# Side-chain substitutions in a minibinder directed at ribosomal protein L7ae

A binder for this site on the 50S ribosomal protein L7ae from Synergistales has to meet two kinds of chemistry at once. One target helix presents a cluster of arginines beside a glutamate, while a second presents alanines, a leucine and a proline between acidic residues. The problem is to cover this mixed surface without paying too much to strip water from its charged groups.

Target sequence: MPLNELAVPERVTGLRQIRRKLEAGELEKLFIASDADEALVAPIEAEARRQGVPVERAEDMTRLGRACAISRGASVAGICRSGGKRPPRREKTEGGN

Starting binder, a helical design of 87 residues: SEEEELAGLSEAQLRRRARRLKRLVLLLARRRGKARMFERAMRRLEKMEDSPREIIMQQRDMIRYLTEDDPELAAEAEEEMAEIRAQ

Predicted structure:
Amino acid sequence: MPLNELAVPERVTGLRQIRRKLEAGELEKLFIASDADEALVAPIEAEARRQGVPVERAEDMTRLGRACAISRGASVAGICRSGGKRPPRREKTEGGN
Amino acid sequence: SEEEELAGLSEAQLRRRARRLKRLVLLLARRRGKARMFERAMRRLEKMEDSPREIIMQQRDMIRYLTEDDPELAAEAEEEMAEIRAQ
């Protein structure tokens, strides 16, 4: 079951969070629902491939949402390189530098 | 950074910029034969995202995607984005 990889604390969901993780170079793997809007997901898919981040297709948004333990579908999800909770440092910064 | 450029703008300025960038996205999509695909995506993005800041970031990603294989088109798009920023 390929989506069992999302059963980790390091998962993120949604276009906003995925874009931020890609900009920071923190995304280890990207999952894209096969029924997601192609124009919405294609830019982050292209960036993920440029960074060498593996991209895997999920059967649909419903299954991807369930794998992420959310009540609605998910168009994209990912696994971050560091732990699901960022190490406590003096700051917690979202987005790029 | 791109996010810092947007931080100083009022909501009205951000929404004006988003309207201008939307036109650019759709122009480029038409040039690539993808007009209906991106028109649908713009409608969906506007429904799902309340922050004009995030809409703009997605629009910039779309513009780069639509021009990534064509350096001349990418240069034209960057020039238009610069004009939008100057407003």
């Amino acid at each position: 079951m390929p989506l069992n990889e999302l059963a980790v604390p390091e998962r993120v969901t949604g276009l906003r969070q995925i874009r931020r993780k890609l900009e920071a170079g923190e995304l280890e793997k990207l999952f894209i629902a096969s029924d997601a809007d192609e124009a919405l997901v294609a830019p982050i898919e292209a960036e993920a491939r440029r960074q060498g981040v593996p991209v895997e297709r999920a059967e649909d948004m419903t299954r991807l949402g369930r794998a992420c333990a959310i009540s609605r579908g998910a168009s994209v999800a990912g696994i971050c390189r560091s732990g699901g909770k960022r190490p406590p440092r003096r700051e917690k910064t979202e987005g790029g530098n | 950074s791109e996010e810092e450029e947007l931080a100083g703008l009022s909501e009205a300025q951000l929404r004006r910029r988003a309207r201008r960038l939307k036109r650019l996205v759709l122009l480029l999509a038409r040039r690539r034969g993808k007009a209906r695909m991106f028109e649908r995506a713009m409608r969906r993005l506007e429904k799902m995202e309340d922050s004009p800041r995030e809409i703009i970031m997605q629009q910039r990603d779309m513009i780069r995607y639509l021009t990534e294989d064509d350096p001349e088109l990418a240069a034209e798009a960057e020039e238009e984005m610069a004009e939008i920023r100057a407003q």

All structures and binding outcomes described here are computed predictions, with no experimental measurement behind them. Each round makes one or more substitutions in the parent, meaning the best design up to that point. Target residues are always identified as such, and all others belong to the binder.

## Round 1: S1D/E3F/E4D

Introducing S1D/E3F/E4D into the binder lowers its predicted affinity for the target. Glu3, in helix 1, lies near the like charge of target Glu23, whereas Phe3 finds no lasting partner. Positions 1 and 4 have none before or after. Removing a repulsion would ordinarily help, so the contacts do not explain the loss. The starting design remains the parent.

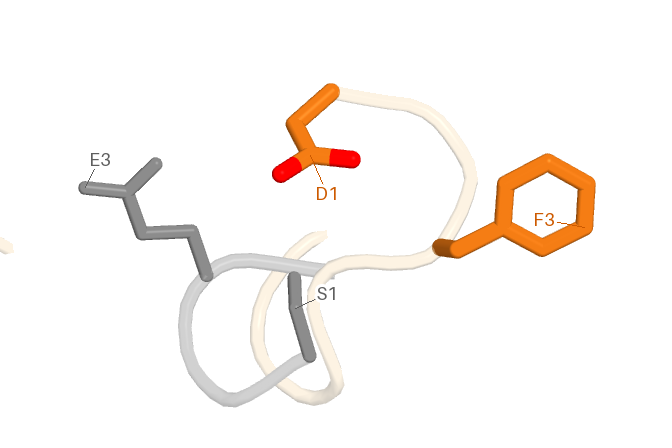
E3F and S1D, with the parent laid onto the variant's pose: old side chains are gray and new ones orange, and no target residue (blue in other close-ups) is near enough to be drawn. Each close-up shows one of several predicted models, with close polar atoms joined by dashes; the text counts only contacts that most of the models share.

## Round 2: E54R/D61E/Y65F

In this binder, E54R/D61E/Y65F sharply reduces predicted binding and is discarded. In the parent's helix 4, Glu54 forms salt bridges with target Arg16 and Arg19, Asp61 pairs with target Arg19, and Tyr65 rests on target Ala42, Pro43 and Ala46. The variant cannot be placed reliably on the target. Reversing the charge at position 54, beside two arginines, is a plausible cause, although the three substitutions are not separated.

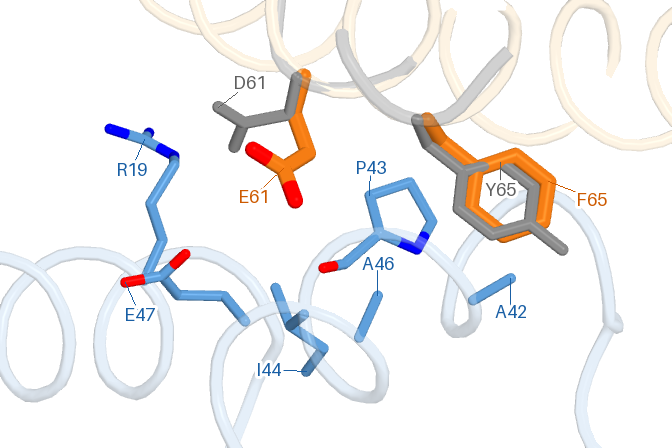
Y65F and D61E laid onto the parent's pose, with target Arg19, Ala42, Pro43 and Ala46.

## Round 3: M62S

Against the parent, the M62S variant loses heavily on predicted affinity. Met62, in helix 4, lies against target Leu40, while the short, polar serine only grazes target Pro43. Ala41 also loses contact with target Ala39, and Gln58 loses its hydrogen bond to the backbone of target Leu40. The long nonpolar side chain probably both covers the leucine and steadies neighbouring contacts. Met62 stays.

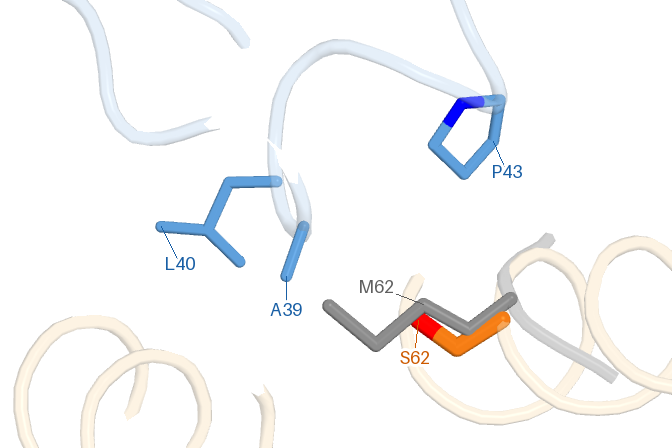
M62S with target Ala39, Leu40 and Pro43.

## Round 4: R32K/M57L

R32K/M57L can be regarded as an upgrade to predicted binding. Position 32, in helix 2, makes no persistent contact with either side chain. In helix 4, Leu57 leans on target Arg19 as methionine does. Salt bridges appear nearby, from Glu54 to target Arg20 and from Arg60 to target Glu23. The less flexible leucine may help align these charges, but the gain belongs to the pair, and both are carried forward.

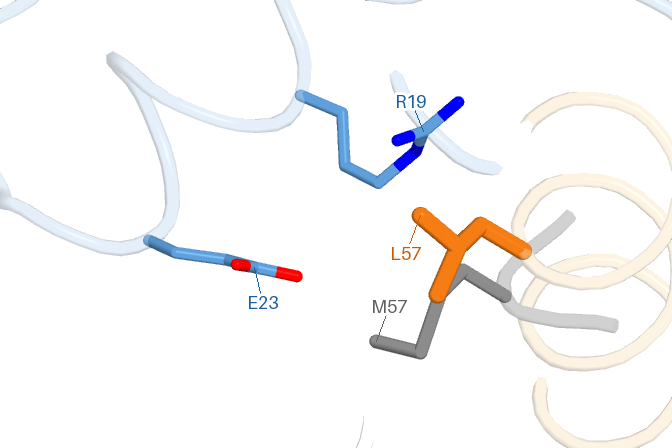
M57L with target Arg19 and Glu23.

## Round 5: Q59Y/Y65F/A74R

In comparison to the parent, the binder carrying Q59Y/Y65F/A74R shows a gain in computed affinity. Phe65 covers target Ala42, Pro43 and Ala46 just as tyrosine does, and position 59 in helix 4 and position 74 in helix 5 form no stable contacts. A ring without a hydroxyl suits a nonpolar patch, but the unchanged contacts do not reveal the source of the gain. All three substitutions enter the parent.

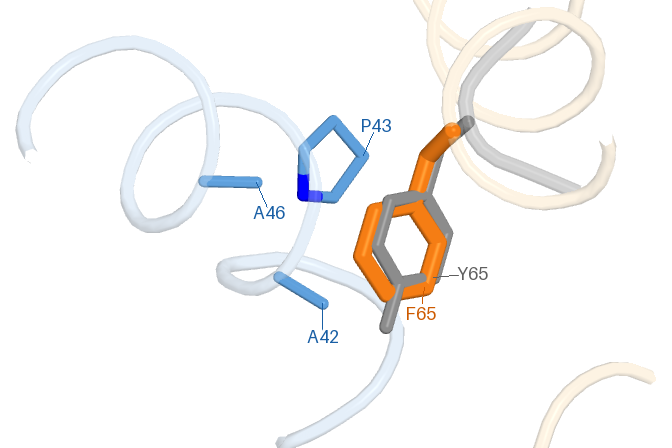
Y65F with target Ala42, Pro43 and Ala46.

## Round 6: M37I/Q58G/E68N

In silico, M37I/Q58G/E68N should greatly lower affinity for the target. In helix 3, Ile37 keeps methionine's contact with target Ala39 but not with target Glu38. Gly58 lacks the glutamine's hydrogen bond to the backbone of target Leu40, and loop residue 68 gives up a marginal contact with target Ala46. Met48 takes over from Met62 against target Leu40. Glycine, which also tends to destabilize helices, is a likely but unproven culprit. The parent is retained.

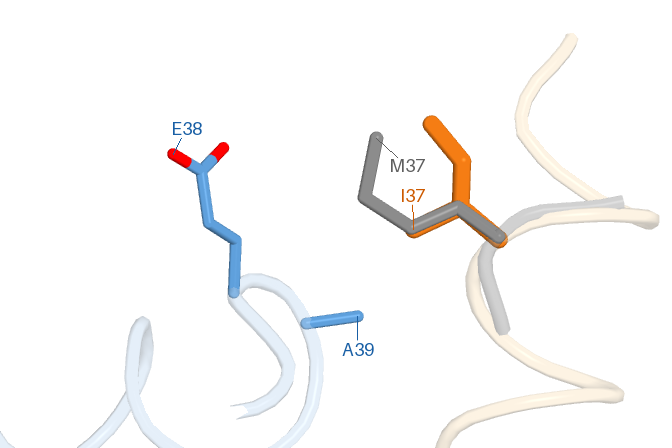
M37I with target Glu38 and Ala39.

## Round 7: M37R/F65T/E68K

Introducing M37R/F65T/E68K lowers predicted affinity by a wide margin, and none of the three is kept. No dependable binding geometry emerges, so any explanation rests on the parent. Threonine is probably too small to replace the Phe65 ring over target Ala42, Pro43 and Ala46, and Arg37 would bring a charge beside target Ala39. Lys68 reverses a charge at the fringe of the interface.

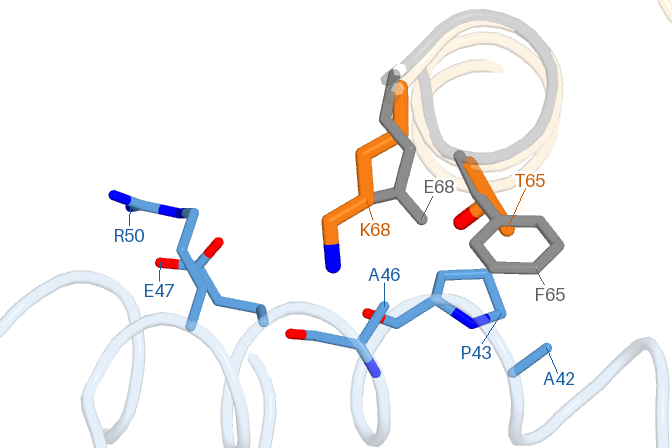
F65T and E68K laid onto the parent's pose, with target Ala42, Pro43, Ala46, Glu47 and Arg50.

## Round 8: D61L

In this binder, D61L boosts predicted binding. The parent's Asp61 touches target Pro43 and sits close to the negative charge of target Glu23. Leu61 instead lies against target Arg19 and Glu47, and Gln58 gains packing and a hydrogen bond with target Arg19.

The improvement comes despite the loss of salt bridges from Glu3 to target Arg20 and from Arg60 to target Glu23. Charged side chains have nonpolar stems, and leucine probably exploits these while removing a repulsion and the cost of partly burying a carboxylate. D61L joins the parent.

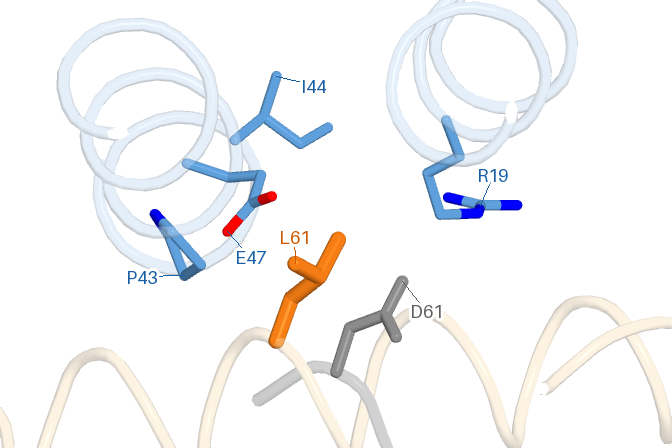
D61L with target Arg19, Pro43, Ile44 and Glu47.

## Round 9: M37A

Against the parent, the M37A variant roughly ties on predicted affinity. Met37 covers target Glu38 and Ala39, whereas alanine only brushes the latter. This packing appears dispensable, in contrast to that of Met62, so a visible contact need not be an important one. The parent keeps Met37.

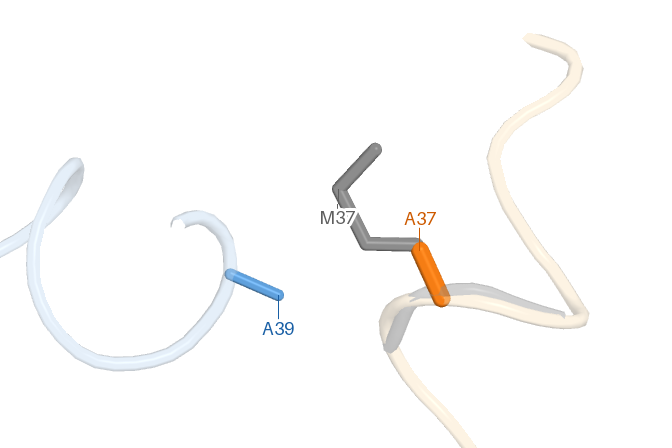
M37A with target Ala39, the parent laid onto the variant's pose.

## Round 10: E49D/R53A/L57H

E49D/R53A/L57H amounts to a roughly neutral change in modelled binding. The salt bridge from loop position 49 moves from target Arg16 to target Arg19. In helix 4, Ala53 removes a positive charge near target Arg20, and His57 forms a hydrogen bond to target Glu23, which leucine hardly reaches. These seemingly useful changes may be small or may offset one another, and they are not adopted.

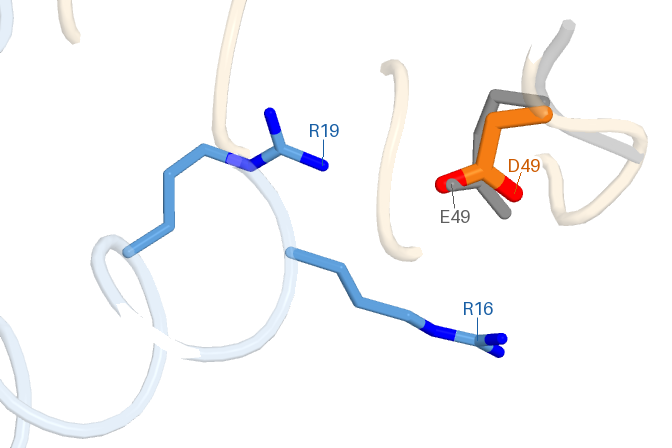
E49D with target Arg16 and Arg19.

## Round 11: F65D

In comparison to the parent, the binder carrying F65D shows a large loss of predicted affinity. Phe65 spans target Ala42 and Pro43, but aspartate retains only the proline, and Met37 parts from target Glu38. A small carboxylate presumably covers this nonpolar patch poorly and sheds water without finding a compensating partner. Phe65 is retained.

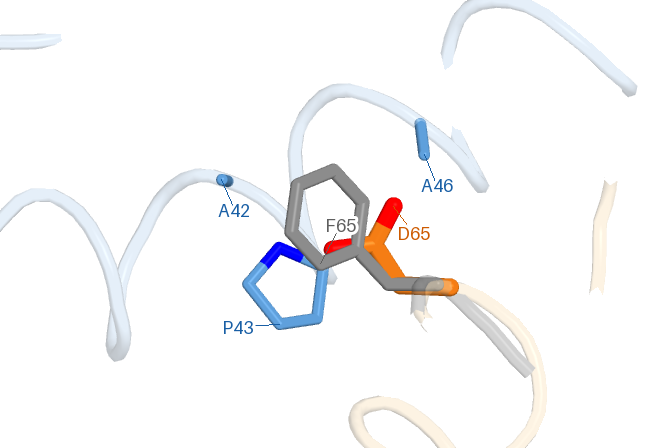
F65D with target Ala42, Pro43 and Ala46.

## Round 12: F38Y/L61W

In silico, F38Y/L61W should leave affinity about where it is. Tyr38, in helix 3, keeps the contact with target Ala39. Trp61 reaches target Arg19, Leu22, Glu23, Pro43, Ile44 and Glu47, and donates a hydrogen bond to target Glu23. Meanwhile Ala41 leaves target Ala39, and Glu49 loses its salt bridge to target Arg16. The large ring seems to fit, but such losses may cancel its wider reach. The parent is unchanged.

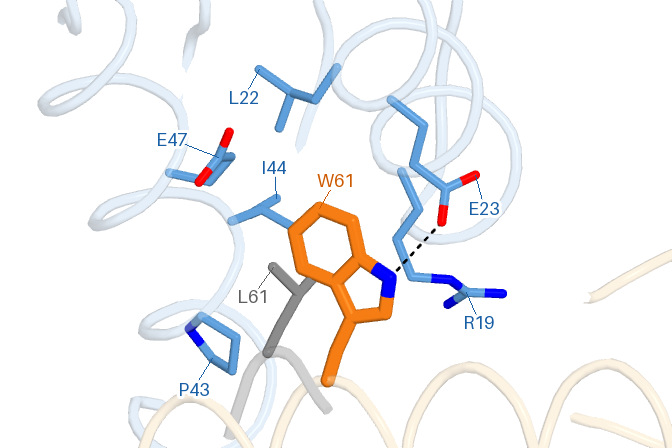
L61W with target Arg19, Leu22, Glu23, Pro43, Ile44 and Glu47.

## Round 13: E3A/E54Q

Introducing E3A/E54Q keeps predicted affinity at about the parent's level. Ala3 trades a repulsion with target Glu23 for a backbone hydrogen bond. Gln54 still rests on target Arg16, with a hydrogen bond to target Arg19 replacing the salt bridges to target Arg19 and Arg20. Gln58 packs against target Leu40 as Met62 leaves it. A negative charge at position 54 thus appears optional, unless Ala3 masks its loss. Neither substitution is kept.

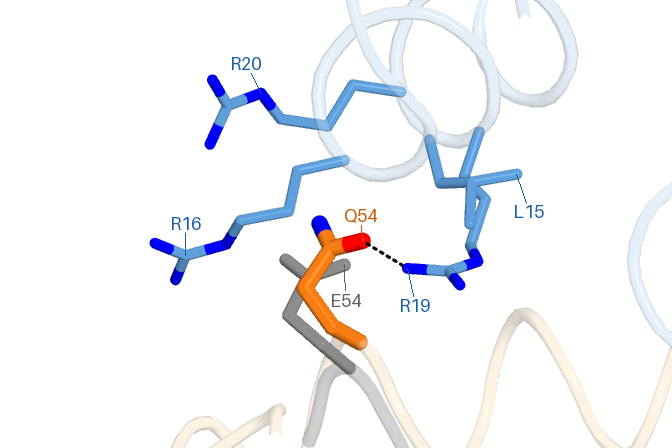
E54Q with target Leu15, Arg16, Arg19 and Arg20.

## Round 14: E2Y/F65L

In this binder, E2Y/F65L reduces predicted binding and is set aside. Tyr2, in helix 1, removes a like charge near target Glu23 but makes no lasting contact. Leu65 still meets target Ala42 and Pro43, yet Met62 separates from target Leu40 and Met37 from target Glu38. Leucine may seat the helix less well than a flat aromatic ring, although a contribution from Tyr2 cannot be excluded.

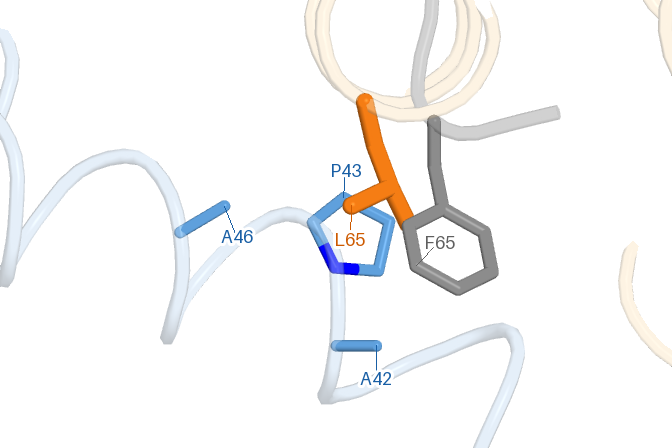
F65L with target Ala42, Pro43 and Ala46.

## Round 15: E3K

Against the parent, the E3K variant comes out about even on computed affinity. Lys3 touches target Glu23 as glutamate does, without the repulsion, and Arg53 gains a salt bridge to the same residue. Better charge matching here seems to be worth little, perhaps because water screens these groups. Glu3 stays.

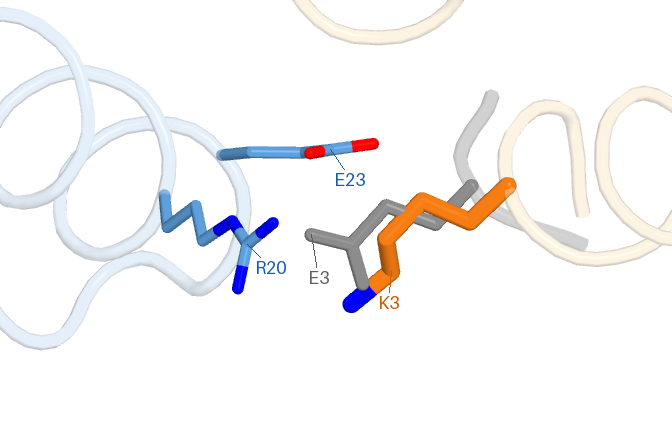
E3K with target Arg20 and Glu23.

## Round 16: L57W/Q58D

L57W/Q58D represents a severe downgrade to predicted binding. Trp57 packs more fully than leucine against target Arg19 and Glu23, and Asp58 forms a salt bridge with target Arg19. However, target Leu40 loses both its backbone hydrogen bond from Gln58 and its contact with Met62. The same losses occur in round 6, suggesting that glutamine's reach and amide matter more than an added ion pair, though neither round isolates position 58. The parent stands.

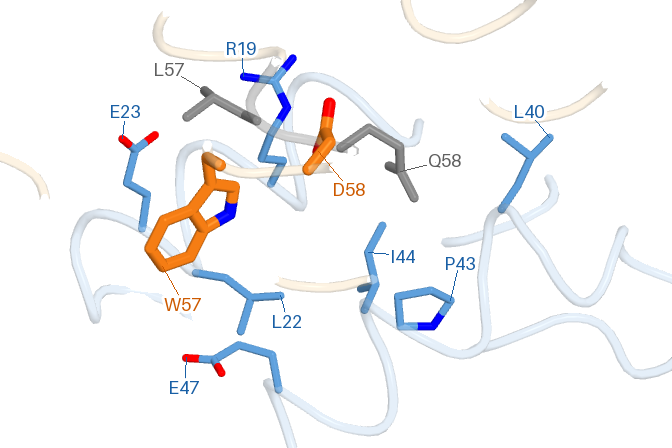
Q58D and L57W with target Arg19, Glu23, Leu40 and Pro43.

## Round 17: A41I

In comparison to the parent, the binder carrying A41I shows a steep loss of modelled affinity. Ala41, in helix 3, fits against target Ala39 and Leu40, whereas isoleucine contacts only the former. Met37, Phe38 and Met62 lose their packing on target Glu38, Ala39 and Leu40, respectively. The branched side chain probably wedges apart a closely fitting region, and Ala41 is retained.

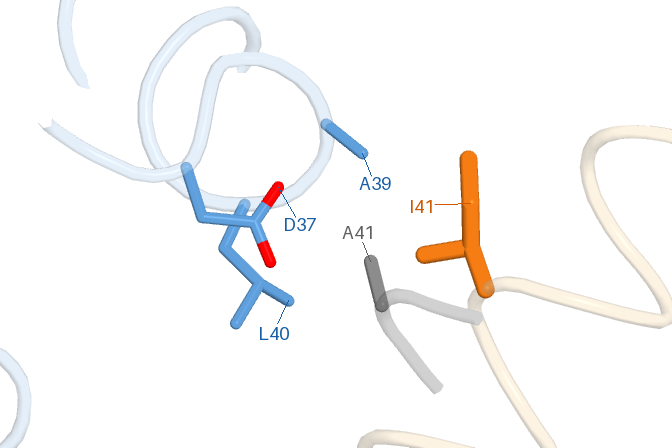
A41I with target Asp37, Ala39 and Leu40.

## Round 18: L57R/F65Y

In silico, L57R/F65Y should not appreciably alter affinity. Where leucine makes only glancing contacts, Arg57 pairs with target Glu23 but also approaches the like charge of target Arg20, and these effects may cancel. Tyr65 covers target Ala42 and Pro43 as phenylalanine does, consistent with either ring being acceptable. The parent is kept.

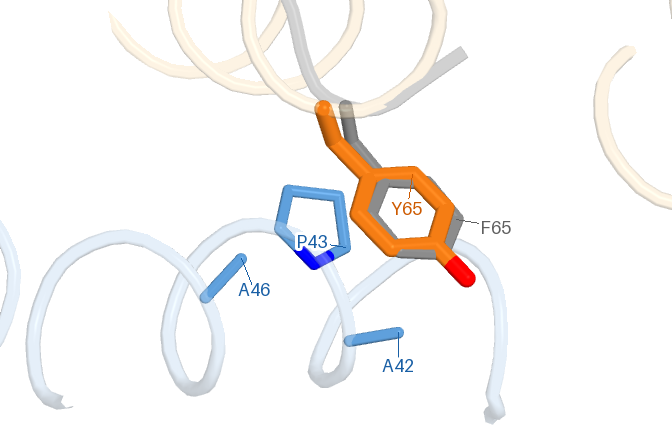
F65Y with target Ala42, Pro43 and Ala46.

## The resulting design and the preferences of the site

The best design overall is the round 8 variant, which carries R32K/M57L/Q59Y/D61L/Y65F/A74R. It is predicted to bind far better than the starting design, and its interface is modelled with confidence.

Final sequence: SEEEELAGLSEAQLRRRARRLKRLVLLLARRKGKARMFERAMRRLEKMEDSPREIILQYRLMIRFLTEDDPELRAEAEEEMAEIRAQ

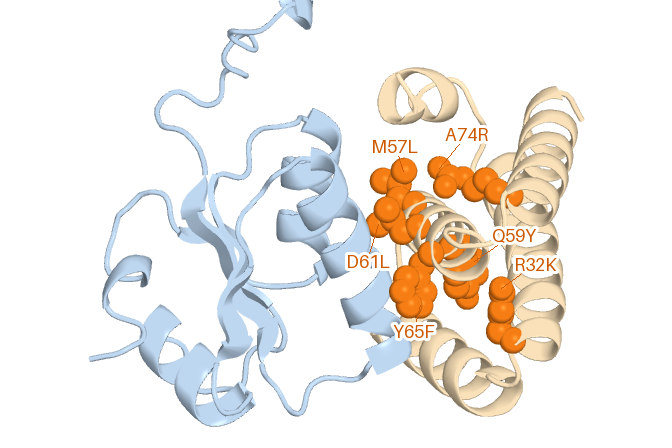
The whole final complex, with the target in pale blue, the binder in pale orange and side chains that differ from the start as orange spheres.

The predictions favor a close nonpolar fit of binder helices 3 and 4 around target Ala39, Leu40, Ala42 and Pro43. Position 41 should stay small, position 62 long and nonpolar, and position 65 aromatic. Position 61 does better with leucine than with aspartate and appears to tolerate tryptophan. Gln58, which links target Arg19 to the backbone of target Leu40, is worth preserving, although that evidence comes from combined substitutions.

The charged border is more permissive. Glu49 and Glu54 face the target's arginines, and Arg44 pairs with target Asp37, but several variants that rearrange charges at positions 3, 49, 53, 54 and 57 merely tie, and Met37 can be shortened. The predictions argue against bulk at position 41, a small polar residue at 62 and a carboxylate at 61 or 65. More tentatively, they also disfavor shortening Gln58 or placing a positive charge at 54.